Student: The target is a bacterial AraC-type arabinose-binding/dimerisation domain-containing protein.

Target sequence: MLVELGKYKNLSEKDISEILMKEGFKRVYVWEDYPGSYYPEHSHEFYSAHIVLEGEIKIKTSEGEFVFRKGDRFDVEKGEIHSAKIGPKGCRYIVGEK

Starting antibody Fv, with heavy (HC) and light (LC) chains each numbered sequentially: VH: QVQLVQSGAEVKKPGSSVKVSCKASGGSIRNYPFSWVRQAPGQGLEWMGWINGFNGNANYAQKFQGRVIITADESSNTAYMELNSLKSEDTAVYYCAKRGQAEYTEEGETLYNALDIWGQGTMVTVSS VL: DIVLTQTPLSLPVSLGDQASISCRSSQSVVDEDGSSYFHWYLQKPGQSPKLLIYKVSNRASGVPDRFSGSGSGTDFTLKISRVEAEDLGVYFCSQRGSDFVITFGAGTKLELK

The predicted pose of the binder on its target:
Amino acid sequence: MLVELGKYKNLSEKDISEILMKEGFKRVYVWEDYPGSYYPEHSHEFYSAHIVLEGEIKIKTSEGEFVFRKGDRFDVEKGEIHSAKIGPKGCRYIVGEK
Amino acid sequence: QVQLVQSGAEVKKPGSSVKVSCKASGGSIRNYPFSWVRQAPGQGLEWMGWINGFNGNANYAQKFQGRVIITADESSNTAYMELNSLKSEDTAVYYCAKRGQAEYTEEGETLYNALDIWGQGTMVTVSS
Amino acid sequence: DIVLTQTPLSLPVSLGDQASISCRSSQSVVDEDGSSYFHWYLQKPGQSPKLLIYKVSNRASGVPDRFSGSGSGTDFTLKISRVEAEDLGVYFCSQRGSDFVITFGAGTKLELK
Repeated sequence: MLVELGKYKNLSEKDISEILMKEGFKRVYVWEDYPGSYYPEHSHEFYSAHIVLEGEIKIKTSEGEFVFRKGDRFDVEKGEIHSAKIGPKGCRYIVGEK
Repeated sequence: QVQLVQSGAEVKKPGSSVKVSCKASGGSIRNYPFSWVRQAPGQGLEWMGWINGFNGNANYAQKFQGRVIITADESSNTAYMELNSLKSEDTAVYYCAKRGQAEYTEEGETLYNALDIWGQGTMVTVSS
Repeated sequence: DIVLTQTPLSLPVSLGDQASISCRSSQSVVDEDGSSYFHWYLQKPGQSPKLLIYKVSNRASGVPDRFSGSGSGTDFTLKISRVEAEDLGVYFCSQRGSDFVITFGAGTKLELK
């Protein structure tokens, strides 16, 4: 799992979308989850980038647990097993899929 | 594009339950949040709750907490709203509606962050 | 929950009139990014509501430019520069709060005098 902390904290949603499109992500969108939403262990058949715009999300992988907040990025590899828990104030994040 | 088609009108007795379906076409329900909104005759709109079709988690308006269950079935591409312990005050048209998302593509942007597609509504009448 | 108060509740007009509908929120609806998740819907008789204006001032696809939205903080306005027969119906304001709860105003019925 690729991790970049705080790198995007001072960038607008539009700036971030342009960065992801230039990196070759073919679908870039904003997702919102309400407080305490939970994603059981799963994986994807695609590579995905995630950049937190507001709130927080906890990601659990075989390597441990990580909490991401505004400006943080985490990328999930094809087939990488992970679970997610949305923080107490929800989470809004931009997603790139390729 | 996405279209939402709801189940037909229902007549129910007080104390019973109703389950309304909302079938999506032109897109997967796992890709968008869906809300249920009701409208009593001659009255305004009342939001009941929301579901994430991907993980099946739902959030409810406080007024409906404990009486409403919102679910999604990816295999049938259908969302459901079940309202229990019906009272005459629950007589209303029930709508499902999808939330638009900000999407960025080479073709442009779709920037709707509102309930952009609505089902046709389902009349539920509660009478003795 | 954030309460939205619409005024007027009924707005009688003649075709060609200007119309103005106010919506006031009990709390600021400005989000951390400076945006307000504040919207307007039109419900024509016998139809489902349809999105008219999103995020204060942006017209949804197919909405004529005689409709305009404005406002900030707690005070929001929908204006119609020249009312046409197809504009008759009930207008609802709406917002999404920081807890992802959606609320609606009570509606403003635009009707012929």

Tutor: All the structures and binding effects we discuss are predictions, not measurements.

Student: What does HC N55Y do in the first round?

Tutor: It is expected to reduce affinity. In CDR-H2, HC Asn55 hydrogen-bonds to target Ser37 and the Tyr38 backbone while resting against Tyr39. Tyrosine yields no reliable binding arrangement, perhaps because its ring cannot fit where the small amide bonds.

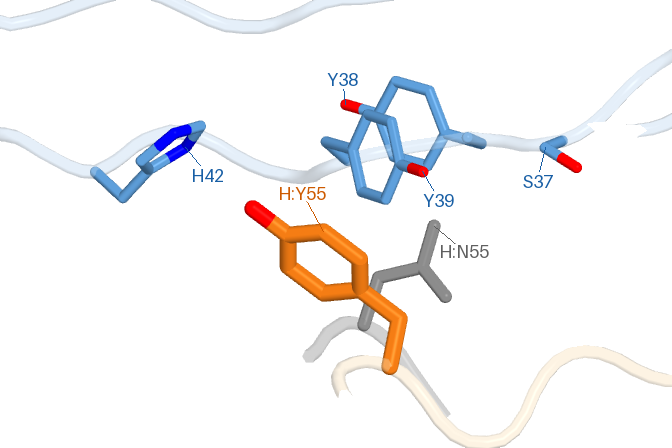
HC N55Y near target Ser37, Tyr38 and Tyr39, with the old side chain gray, the new one orange and target residues blue. Only one of the repeated predictions is pictured each time, with dashes for its possible hydrogen bonds; a bond that most other predictions lack is treated as absent in the text.

Student: And HC Y104F, in CDR-H3?

Tutor: Computed binding barely changes. The hydrogen bond to target Glu13 goes, but the ring lies against Ser17, Met21, Val28 and Val30, and the backbone still pairs with Val28. The hydroxyl seems dispensable, though the baseline keeps tyrosine.

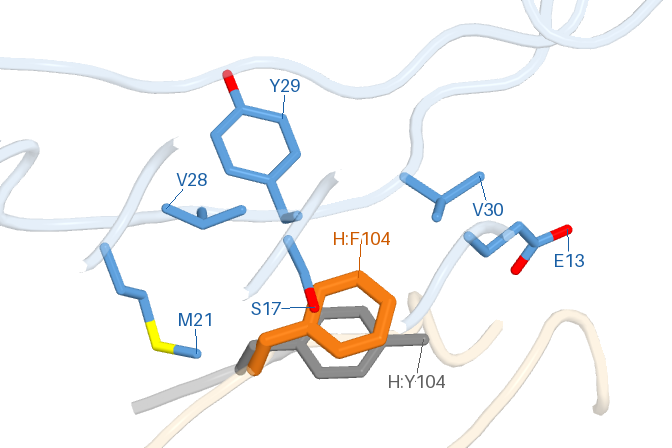
HC Y104F among target Glu13, Ser17, Met21 and Val28.

Student: What about HC N52Y?

Tutor: That design is predicted to bind more weakly. HC Asn52 in CDR-H2 hydrogen-bonds to target Asp33 and Tyr39. With tyrosine the complex is uncertain, so crowding of this polar site is only an inference.

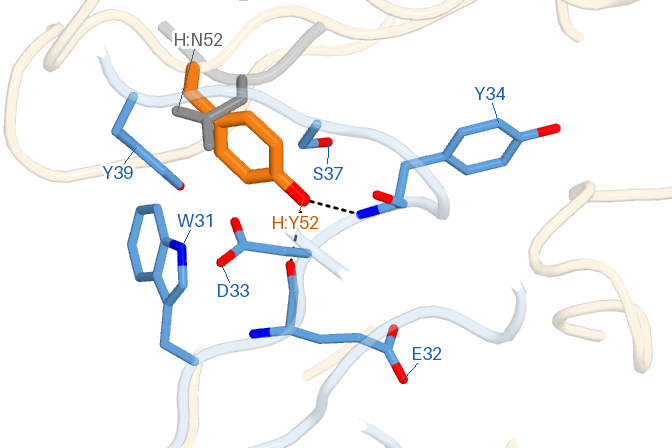
HC N52Y beside target Asp33 and Tyr39.

Student: Suppose HC F54L and HC Y104K come together?

Tutor: Computed binding goes down sharply, with no dependable structure. HC Phe54 normally touches target Tyr39 and His42, while HC Tyr104 lies between a target helix and strand. Losing both rings probably costs packing, but the blame cannot be divided.

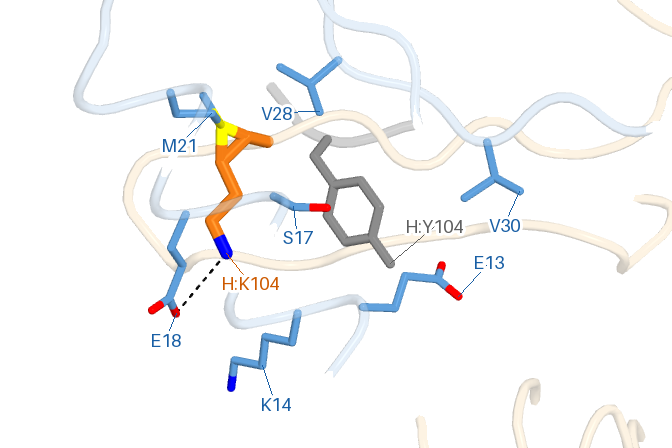
HC Y104K near target Glu13, Lys14, Ser17 and Val28.

Student: How do LC Y37K and LC F100L fare?

Tutor: Predicted affinity stays about level, and neither is kept. In CDR-L1, Tyr37 only grazes target Arg92, and lysine finds no lasting partner. In CDR-L3, Phe100 covers target Glu32 through Pro35, whereas leucine holds just Tyr34, through packing and a backbone hydrogen bond.

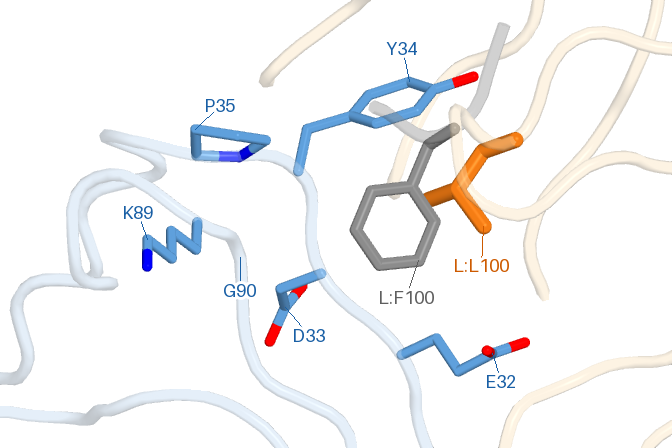
LC F100L beside target Glu32, Tyr34 and Pro35.

Student: What follows from LC R96D?

Tutor: Weaker binding is predicted. Arg96 in CDR-L3 forms a salt bridge with target Glu32. Aspartate would presumably turn attraction into repulsion, although the mutant cannot be placed with confidence.

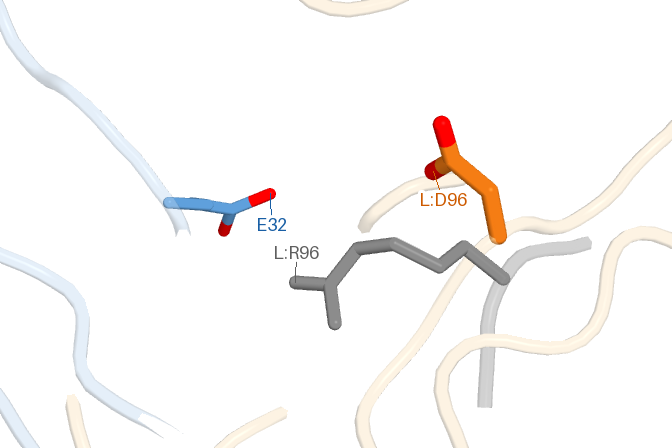
LC R96D with target Glu32.

Student: And HC Q101E with LC V29L?

Tutor: Computed binding is essentially unchanged, so the starting design remains the baseline. HC Glu101 retains glutamine's contact with target Trp31 and adds a salt bridge to Arg27, without evident benefit. LC position 29 makes no persistent target contact either way.

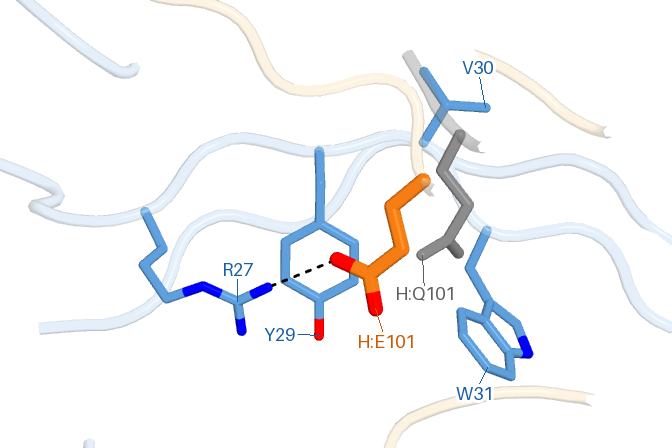
HC Q101E near target Arg27 and Trp31.

Student: What does HC P33D do in CDR-H1?

Tutor: It is expected to enhance affinity greatly, and it enters the baseline. Aspartate sits against target Trp31, just as proline does. Elsewhere, HC Asn55 gains packing with target Tyr38, and HC Tyr104 with target Met21, but the latter also appears in neutral rounds. The contacts do not explain so large a gain.

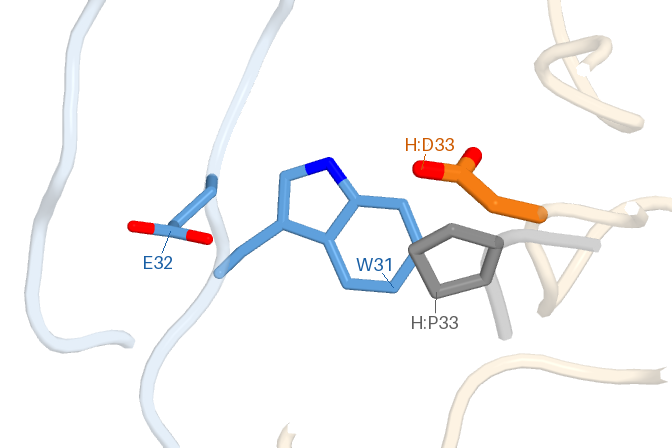
HC P33D beside target Trp31 and Glu32.

Student: How about HC N57F plus HC Q101I?

Tutor: The pair is predicted to bind more tightly, and both carry forward. HC Phe57 trades asparagine's hydrogen bonds to target Ser37 and the Tyr38 backbone for packing against Gly36 and Ser37. HC Ile101 reaches target Tyr29 as well as Trp31. Added nonpolar contact may outweigh the lost bonds, including HC Arg99's salt bridge to target Glu32, but neither mutation can be credited alone.

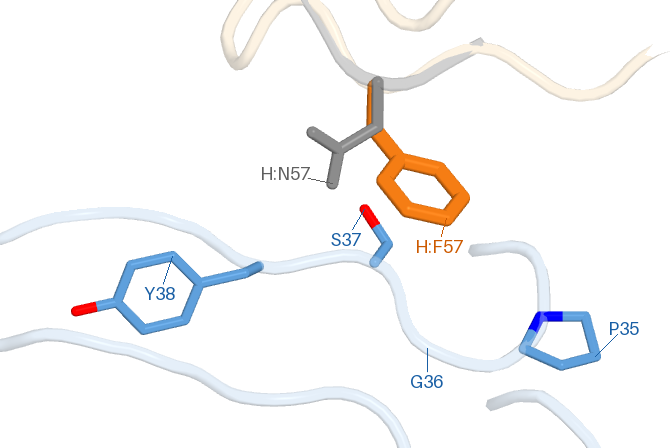
HC N57F near target Gly36, Ser37 and Tyr38.

Student: What happens with HC Y32F and HC R99L?

Tutor: Predicted affinity falls steeply, and no trustworthy complex emerges. In the baseline, HC Tyr32 merely brushes target Trp31, while HC Arg99 hydrogen-bonds to the backbone of target Glu32. Removing that donor and its positive charge is a plausible cause, though it is not isolated.

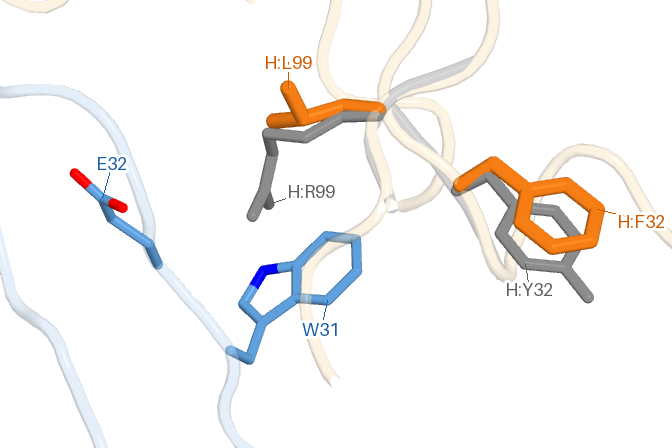
HC R99L and Y32F laid onto the earlier design's pose, near target Trp31 and Glu32.

Student: And HC D33P together with HC I101T?

Tutor: Computed binding goes down a long way, and the baseline stands. The restored proline still meets target Trp31, but threonine gives up isoleucine's packing against target Tyr29 and Trp31 and scarcely reaches Val30. HC Arg99 regains its salt bridge without rescuing the design. Undoing the earlier aspartate gain probably matters, and the lost packing may add to it.

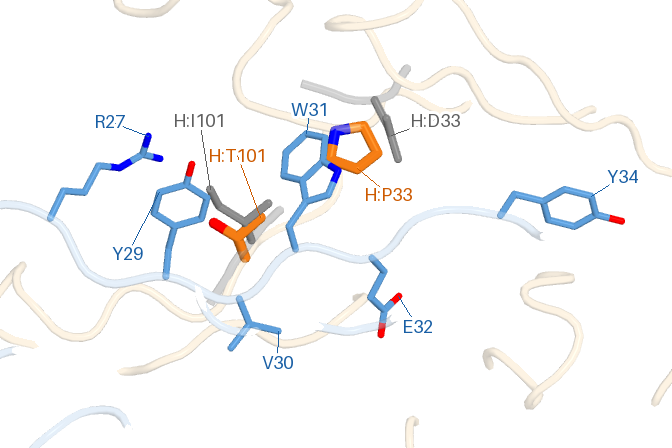
HC I101T and D33P with target Tyr29, Val30 and Trp31.

Student: What about HC W50F and HC E103W?

Tutor: Computed binding goes up, making this the new baseline. In CDR-H2, Phe50 contacts target Tyr34, as tryptophan does. In CDR-H3, Trp103 replaces a salt bridge to target Arg27 with packing against it, and still touches Tyr29. Nearby, HC Thr105 gains contact with target Met21 and Lys26, including a hydrogen bond to the Lys26 backbone.

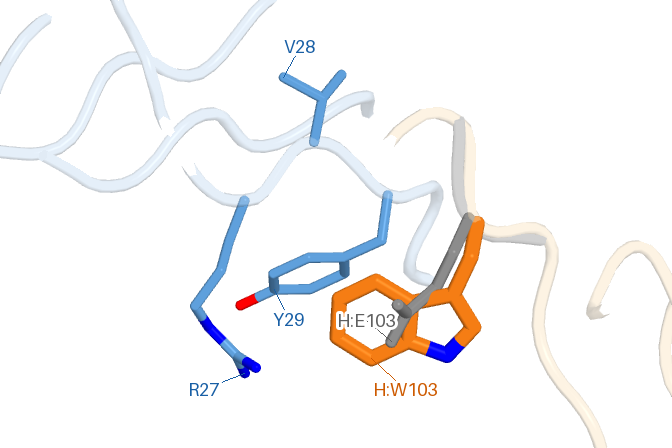
HC E103W beside target Arg27 and Tyr29.

Student: What if HC W103E is then made alone?

Tutor: Expected affinity hardly moves, so tryptophan stays. Glutamate recovers its salt bridge to target Arg27 but lacks the Tyr29 contact, and HC Glu106 loses its own bridge to that arginine. Since either residue serves here, the previous gain probably owes more to HC W50F, although its unchanged contact does not show why.

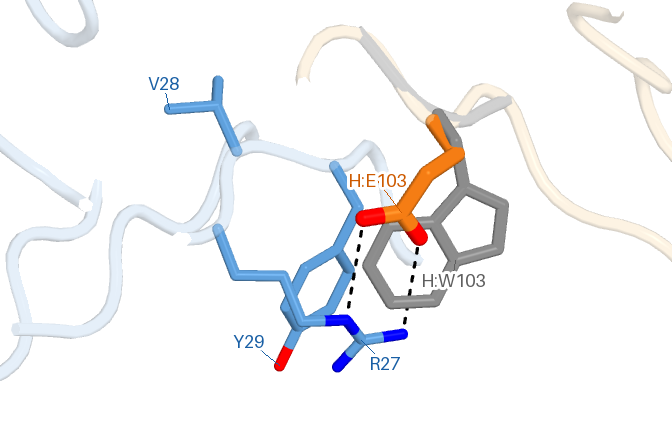
HC W103E beside target Arg27 and Tyr29.

Student: How does HC N113H with LC F100K turn out?

Tutor: It is expected to reduce affinity. In CDR-H3, histidine preserves asparagine's hydrogen bond to target Glu32 and adds packing there. LC Lys100 forms a salt bridge to the same glutamate but loses phenylalanine's contacts with target Asp33 and Pro35. The earlier leucine loses those too without clear cost, so the trouble may be partly burying a charge, or the bulkier histidine.

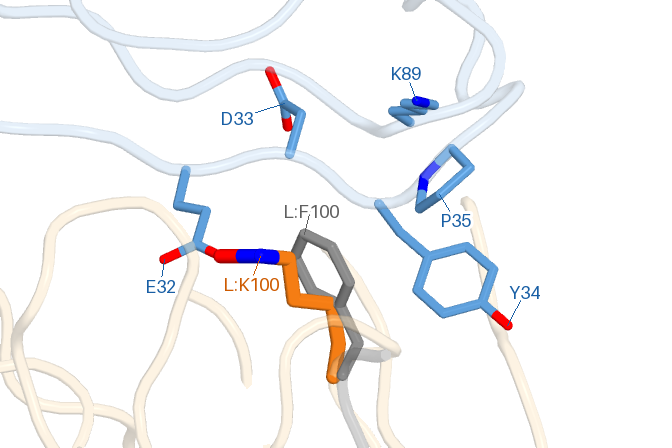
LC F100K near target Glu32, Asp33, Tyr34 and Pro35.

Student: And HC N55D with HC T105N?

Tutor: This variant is predicted to bind far more weakly. HC Asp55 keeps only the contact with target Tyr39, losing the hydrogen bonds to Ser37 and the Tyr38 backbone. HC Asn105 preserves threonine's bonds to the target backbone at Lys26 and Val28 but no longer packs against those residues, and HC Glu106 loses its bridge to target Arg27. Aspartate lacks asparagine's hydrogen-bond donor, which may matter, though both mutations could contribute.

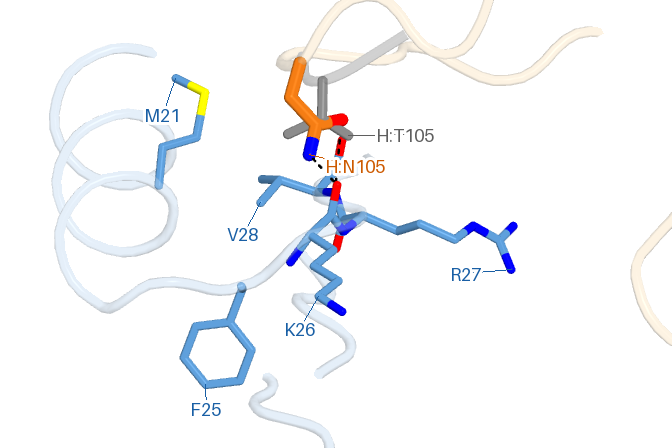
HC T105N among target Met21, Lys26, Arg27 and Val28.

Student: Which design is best overall?

Tutor: The one carrying HC P33D, W50F, N57F, Q101I and E103W, with LC unchanged. It is predicted to bind far more tightly than the start, through a confidently modelled interface.

Its sequence: VH: QVQLVQSGAEVKKPGSSVKVSCKASGGSIRNYDFSWVRQAPGQGLEWMGFINGFNGFANYAQKFQGRVIITADESSNTAYMELNSLKSEDTAVYYCAKRGIAWYTEEGETLYNALDIWGQGTMVTVSS VL: DIVLTQTPLSLPVSLGDQASISCRSSQSVVDEDGSSYFHWYLQKPGQSPKLLIYKVSNRASGVPDRFSGSGSGTDFTLKISRVEAEDLGVYFCSQRGSDFVITFGAGTKLELK

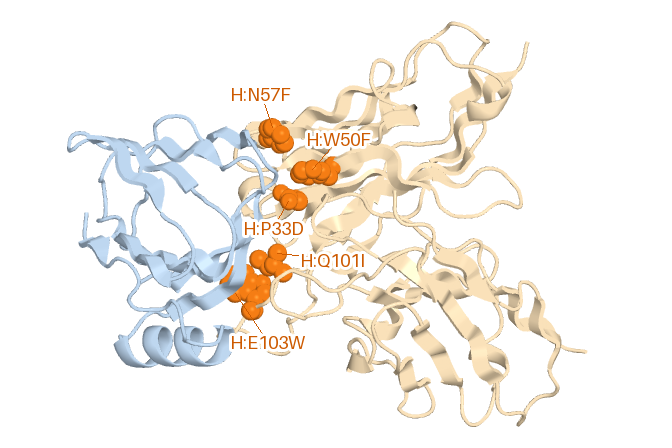
The whole final complex, with the target pale blue, the binder pale orange and side chains that differ from the start as orange spheres.

Student: So what does this target want from a binder?

Tutor: The predictions favor a CDR-H3 whose backbone pairs with the target strand at Val28 and Val30, with an aromatic ring at HC 104. The clearest single gain is HC Asp33 beside target Trp31. Hydrophobic HC Phe57 and Ile101 are favored as a pair, and HC Phe50 probably helps against target Tyr34. HC 103 accepts tryptophan or glutamate.

They also favor keeping small amides at HC 52 and 55 for the target surface around Ser37 and Tyr39, and arginine at LC 96, and probably HC 99, facing target Glu32. LC 100 seems best left hydrophobic. They disfavor tyrosine in place of those amides, an acid at LC 96, and removing the rings at HC 54 and 104 together. An added salt bridge is no guarantee of better computed binding.